# Designing a minibinder for a phospholipid transport protein

How does a small protein cover greasy side chains without upsetting the charged ones beside them? That is the problem posed by our target, the phospholipid transport system transporter-binding protein from Paludibacterium. Its largely helical site mixes leucines, alanines and a tyrosine with acidic and basic residues, so a partner must answer to both shape and charge.

Target sequence: MQIKLEGRLDMDRCGALARELAGGLKVGEALALDFSGAATSDSAALALILELRRTTQEKGASLTLRHLPRSLATLAALYGIETLIDPITESP

Starting binder, 82 residues: SSNELFRGFYILDLALKVLPDEESKKEIRKIGRKGVEKMLKLAEKGESSEEANHKVLIKALKKIIKFAAKKSPKFKKLLKSQ

Here is the predicted structure of the unmutated complex.
């Protein structure tokens, strides 16, 4: 299953999306987030990624991040948590 | 739960606005990395779980928020209005 993220990813949108995807996620399912249409440089998207990382691990599912913005990768490094993100980030 | 994670990151965004100096950023990064190191130690001991890892992450966020509140009275006041 691939979810393309469109527009601004604020806290309200990311919170709602986290709940929706967690509720719909099947055991062993592959989930991919495509950021190519997203306009974000804040922590809301990081919170979304980390919450989905947790819920996919709980269900034995997998998470892949496609077209992760450099600004978001930089923010993860600033917080010292890039090693939680980098392994699930798809190479260009 | 997930609300705690999102609120934590929202508050971190506020903290970065009042602590733009490089030394504060280095300390924040150090706290985050210690959280990741704890997760790795849990895995080495066979104690890793989504629940245990979530608790470690939340603790790291709370430590960063505490650090920022200690460094900035302005930020501490902003926390009370949240």

Every structure and binding outcome here is a computed prediction, with no affinity measurement behind it. Each trial mutates the incumbent, meaning the best design so far, and is compared with it.

## Trial 1

What happens if we mutate the binder from L to F at position 12? Predicted binding is greatly reduced. L12, in the binder's first helix, rests against the target's Y79, whereas the mutant cannot be placed reliably on the target. Pairing two aromatic rings sounds attractive, but phenylalanine is larger and flatter than leucine and may not fit the same space. The starting design remains the incumbent.

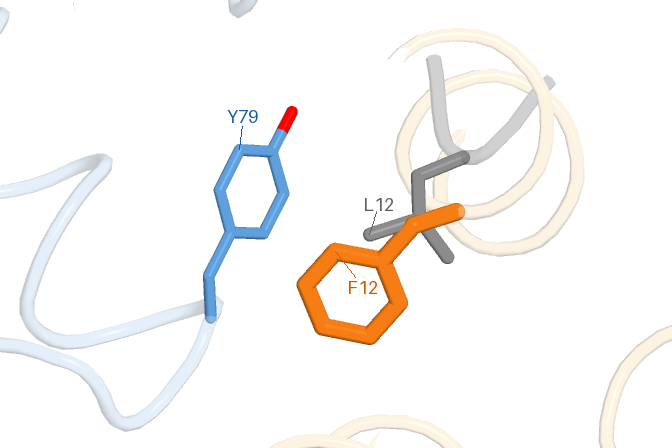
L to F at position 12 beside the target's Y79, with the old side chain gray, the new one orange and target residues blue. Here and below, any dashes link polar atoms that lie close in one sampled model; the text follows the consensus of the predictions, so the two can differ.

## Trial 2

What about F to L at position 9? The predicted effect is strongly negative. The ring of F9, also in helix 1, lies among the target's S43, L46, A47, L50, Y79 and I81. With leucine, no dependable arrangement of the complex emerges. Leucine is still hydrophobic, but it probably cannot span this broad hollow, and we keep F9.

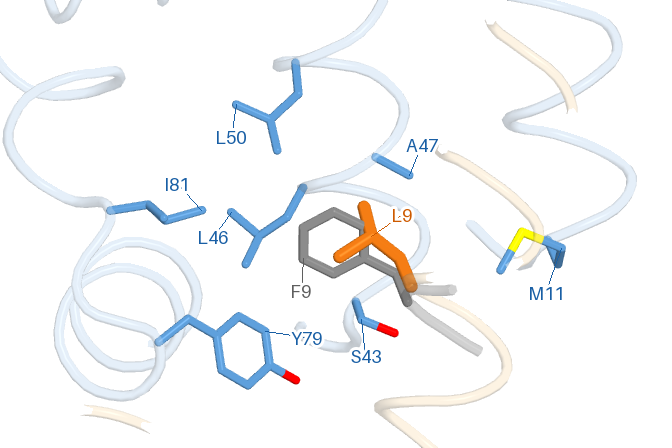
F to L at position 9, with the target's M11, S43, L46, A47, L50, Y79 and I81.

## Trial 3

How does I to D at position 28 fare? It is predicted to destabilize the complex severely. I28 reaches from helix 2 to the target's Y79, and the aspartate variant has no trustworthy docked position. A carboxylate is costly to strip of water, which would make it a poor substitute against an aromatic ring. The incumbent stands.

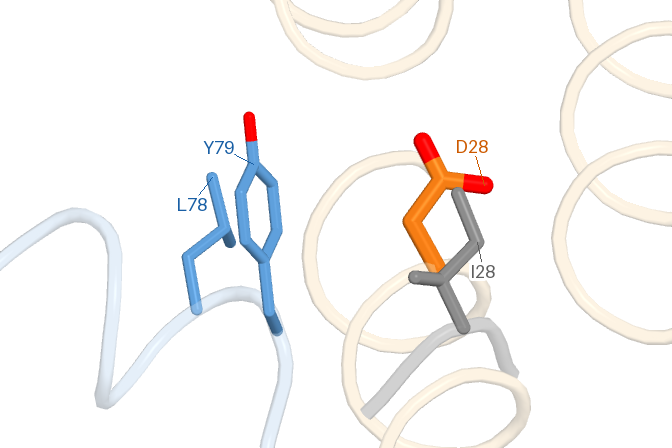
I to D at position 28, near the target's L78 and Y79.

## Trial 4

Suppose we go from F to R at position 6: what follows? The mutant is a far poorer predicted binder. From helix 1, F6 covers the target's M11, C14, G15, A18, A47 and L48, a nonpolar patch whose small residues leave room for a ring. With arginine, the binder's placement becomes uncertain. A flexible, charged side chain presumably covers that patch badly, so F6 stays.

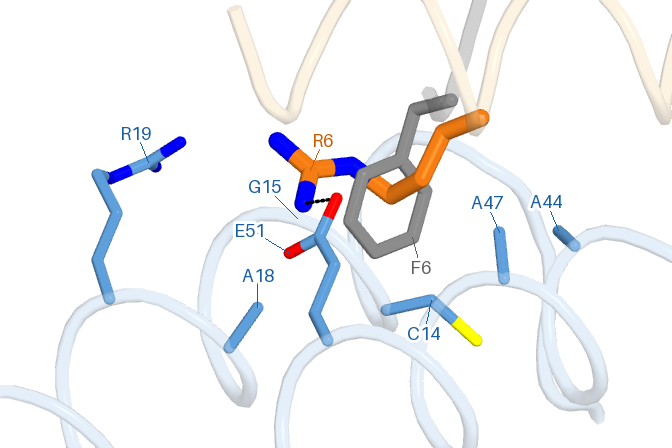
F to R at position 6, with the target's C14, G15, A18, R19, A44, A47 and E51.

## Trial 5

What does L to M at position 14 do? Predicted binding is improved. Neither side chain at this helix 1 position keeps steady contact with the target. Elsewhere, the binder's R33 gains a hydrogen bond between its backbone and that of the target's G80, while the binder's F9 loses touch with the target's L46. Flexible methionine may let the binder's helices settle differently, though the contacts do not establish a cause. The M14 design becomes the incumbent.

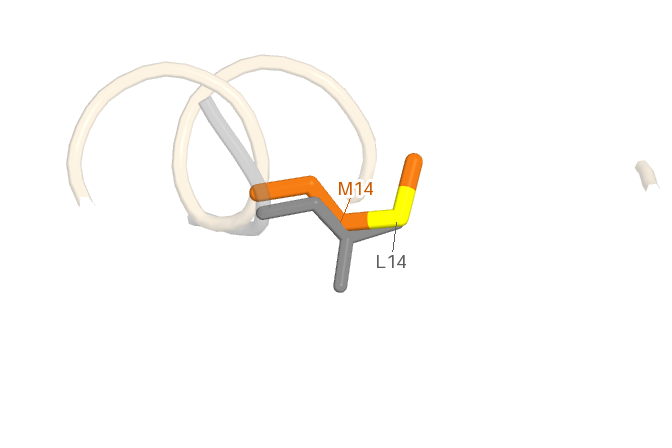
L to M at position 14, with no target residue close enough to draw.

## Trial 6

And V to I at position 56? The predicted effect is positive. This helix 3 position has no lasting target contact before or after. The binder's E50 loses its contact and salt bridge with the target's R54, but also escapes the like charge of the target's E58. That trade does not clearly explain the gain, and isoleucine's extra carbon may simply fill out the binder's own structure. We carry I56 forward.

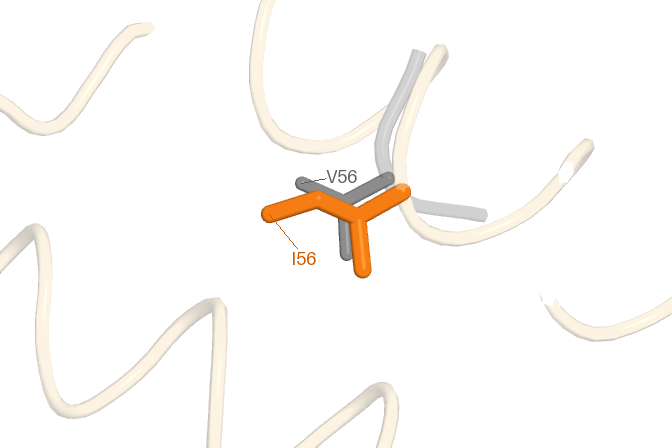
V to I at position 56, with no target residue within drawing distance.

## Trial 7

What should we expect from H to E at position 54? The mutant is a poorer predicted binder. The binder's H54, in helix 3, leans on the target's R54. Glutamate keeps that contact and adds a salt bridge, but sits near the target's acidic E51. The binder's F9 also loses its backbone hydrogen bond to the target's S43 and its contact with I81. Repulsion may outweigh the new attraction: a charge feels all its neighbours. We keep H54.

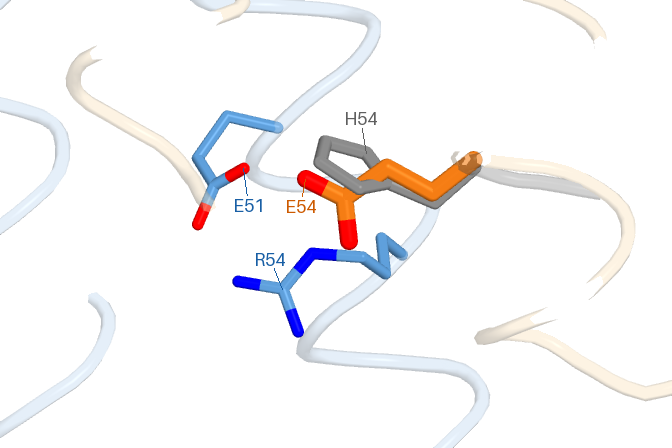
H to E at position 54, beside the target's E51 and R54.

## Trial 8

How does L to F at position 12 behave now that the binder carries M14 and I56? Predicted binding is again sharply reduced. Where leucine meets the target's Y79, phenylalanine leaves the complex without a reliable geometry. Seeing this in both backgrounds supports the idea that the ring is a local misfit. L12 is retained.

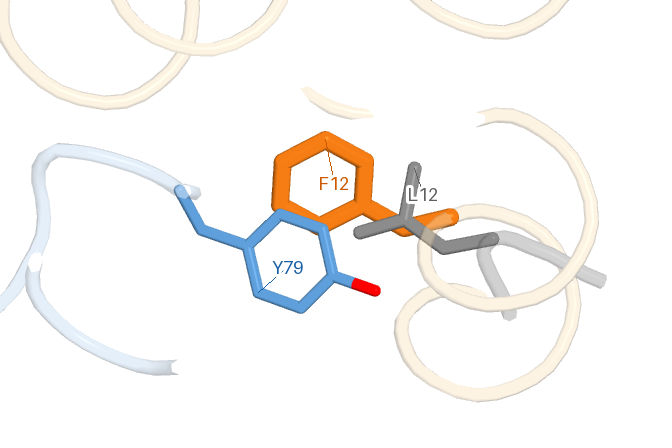
L to F at position 12 beside the target's Y79, with the variant laid onto the earlier design's pose.

## Trial 9

What comes of I to L at position 28? The predicted effect is strongly negative. Isoleucine sits firmly against the target's Y79, while leucine only grazes L78 and Y79. The binder's R33 also loses its backbone hydrogen bond to the target's G80 and its salt bridge with E82, and the binder's L57 leaves the target's L50.

These side chains are isomers, differing only in where they branch. Together with the aspartate result, this suggests that the position needs isoleucine's shape as well as its hydrophobicity. I28 stays.

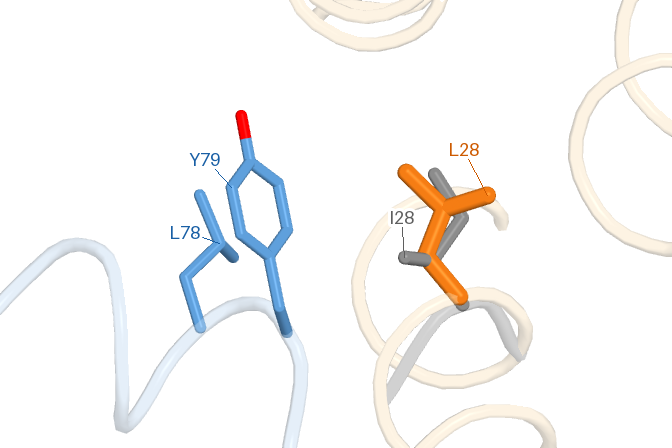
I to L at position 28, with the target's L78 and Y79.

## Trial 10

What if we combine L to H at position 12 with K to P at position 25? The pair is predicted to destabilize the complex greatly. In the incumbent, L12 touches the target's Y79, and K25 in helix 2 lies along the target's L78. The double mutant finds no convincing fit. Histidine brings a polar ring to a greasy contact, and proline can disrupt a helix. Either could be responsible, and neither is kept.

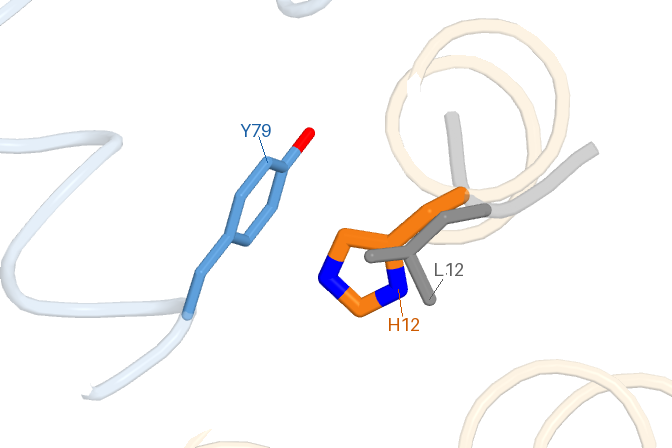
L to H at position 12, next to the target's Y79.

## Trial 11

How about L to N at position 5 together with L to D at position 16? This is a much poorer predicted binder. Both leucines belong to helix 1, where L5 contacts the target's L50 and E51, and L16 contacts L78 and Y79. After the mutations, the binding geometry is unresolved. Shorter, polar side chains probably give up nonpolar cover at both ends of the helix, but we cannot divide the blame. Both leucines remain.

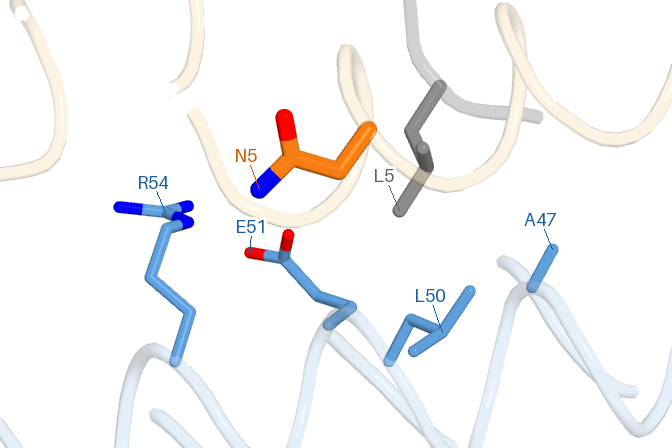
L to N at position 5 near the target's A47, L50, E51 and R54, with the variant laid onto the earlier design's pose.

## Trial 12

Where do G to L at position 32 and V to I at position 36 take us? Predicted binding is heavily reduced. In helix 2, G32 only brushes the target's Y79, G80 and I81, whereas L32 presses on I81. V36 contacts the target's I81 and L84, while I36 contacts L50 and L84.

The whole binder shifts. Its F6 picks up the target's M11 and A44, and its R29 hydrogen-bonds to the backbone of the target's L78. However, the binder's S2, L5 and F9 lose the target's E51, L50 and S43, respectively. Added bulk may push the binder out of its seat, though neither mutation is tested alone. The incumbent is unchanged.

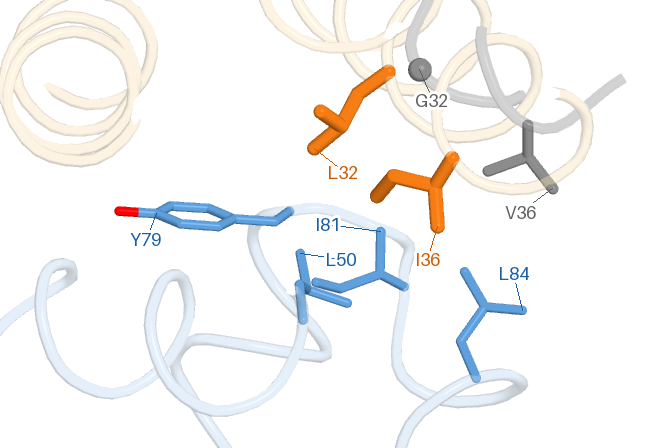
G to L at position 32 and V to I at position 36 near the target's L50, Y79, I81 and L84, with the old binder laid onto the new pose.

## Trial 13

What is the result of F to W at position 9? It is predicted to destabilize the complex substantially. The incumbent's F9 nestles among the target's S43, A47, L50, Y79 and I81, with its backbone hydrogen-bonded to S43. The tryptophan variant cannot be docked with any certainty. Since smaller leucine also fares badly, the hollow appears matched to a single phenyl ring, and F9 is kept.

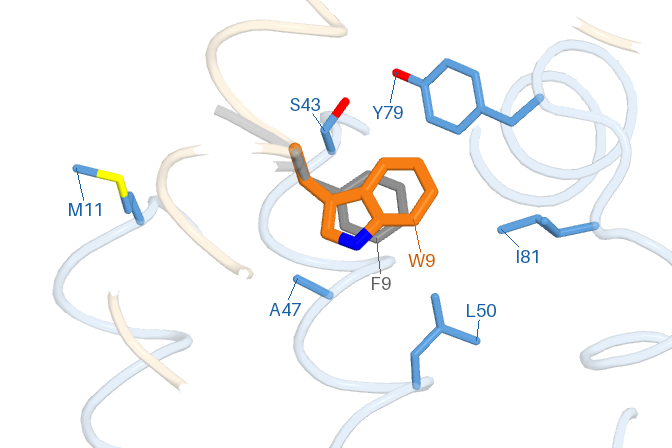
F to W at position 9, among the target's M11, S43, A47, L50, Y79 and I81.

## Trial 14

What happens with F to A at position 6? The predicted effect is negative, and large. F6 now spreads over the target's C14, G15, A18, A47, L48 and E51, but alanine only skims M11 and A47. The backbone hydrogen bonds from the binder's F9 and R33 to the target's S43 and G80 disappear, as does the contact of the binder's H54 with the target's R54. Alanine lacks the area and arginine the nonpolar character, so the patch seems to need both. We keep F6.

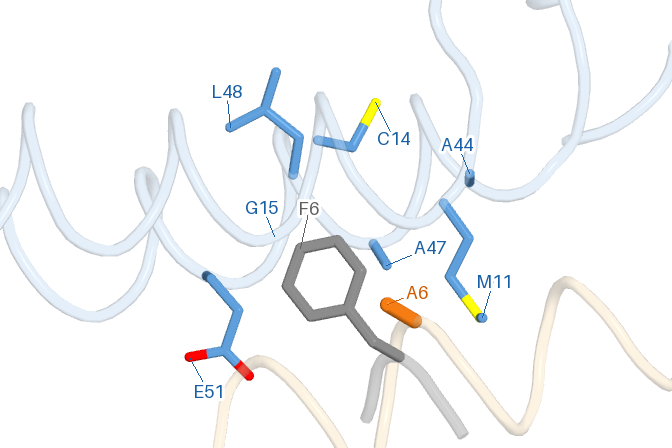
F to A at position 6, with the target's M11, C14, G15, A44, A47, L48 and E51.

## Trial 15

How does the complex respond to L to R at position 5? Predicted binding is drastically reduced. L5 lies against the target's L50 and E51, and with arginine there the prediction settles on no clear orientation. Arginine might have paired with E51, but the target's R54 is also close, and L50 offers a charge nothing. The nonpolar contact is probably worth more, and L5 stays.

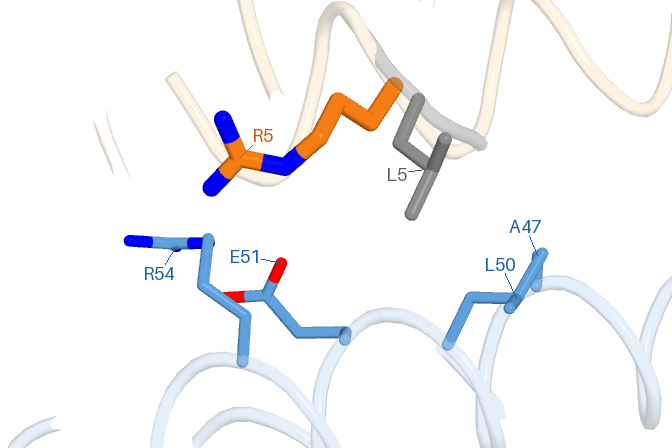
L to R at position 5 near the target's A47, L50, E51 and R54, with the variant laid onto the earlier design's pose.

## Trial 16

What do G to L at position 8 and I to L at position 11 do together? The double mutant is a better predicted binder. Neither helix 1 position contacts the target consistently, before or after. The binder's R29 gains a salt bridge with the target's E82 and loses contact with L78. Hydrogen bonds from the binder's F9 backbone to the target's S43, and from the binder's D13 to the target's Y79, are also lost.

Leucine favors a helix more than isoleucine does, and far more than glycine, so helix 1 may hold its shape better. That is an inference, and neither mutation can be credited alone. Both join the incumbent.

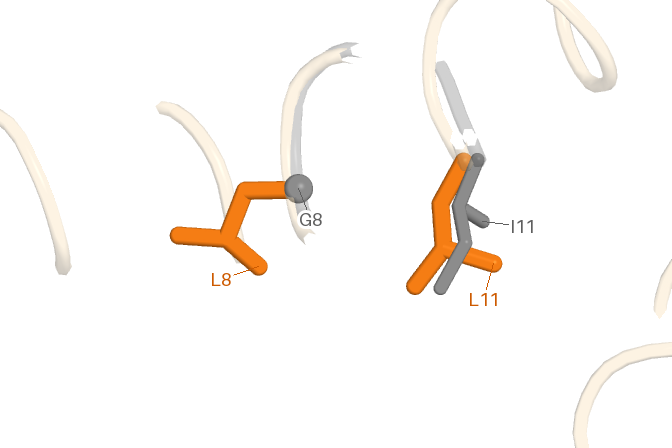
G to L at position 8 and I to L at position 11, with no target residue near enough to show.

## The resulting design

The best design carries G to L at position 8, I to L at position 11, L to M at position 14 and V to I at position 56. It is a far better predicted binder than the start, and its interface is modelled with confidence.

Final sequence: SSNELFRLFYLLDMALKVLPDEESKKEIRKIGRKGVEKMLKLAEKGESSEEANHKILIKALKKIIKFAAKKSPKFKKLLKSQ

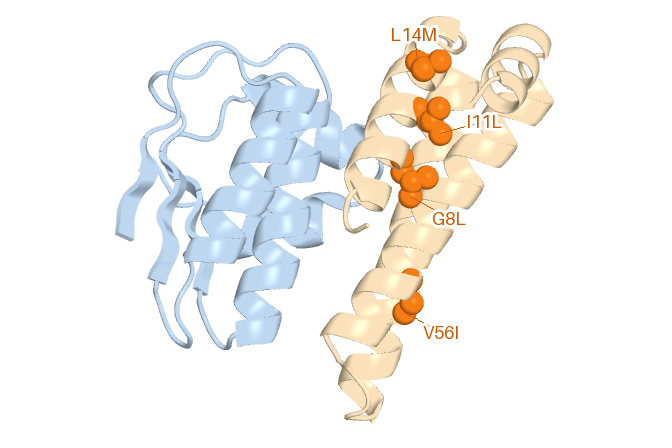
The whole final complex, with the target pale blue, the binder pale orange and the side chains that differ from the start as orange spheres.

## What does this target want?

The predictions favor a closely fitted hydrophobic face. On the binder, that means phenylalanine at position 6 over the target's G15, A18 and A47, and phenylalanine at position 9 between the target's A47, L50 and Y79. They also favor binder L5 against the target's L50, and binder L12 and I28 against the target's Y79. The binder's L16, K25, G32 and V36 are worth preserving, though they were changed only in pairs.

Polar contacts border this face. The binder's D13 hydrogen-bonds to the target's S43, and its R29 and R33 form salt bridges with the target's E82, although none of these was mutated. At binder position 54, histidine is preferred to an acid near the target's E51.

The predictions argue against placing charges on the nonpolar contacts, resizing the phenylalanines or crowding helix 2 against the target. Even swapping isoleucine for its isomer is costly at position 28. What they favor is keeping the contact face intact and adjusting the nonpolar residues that support it, at binder positions 8, 11, 14 and 56.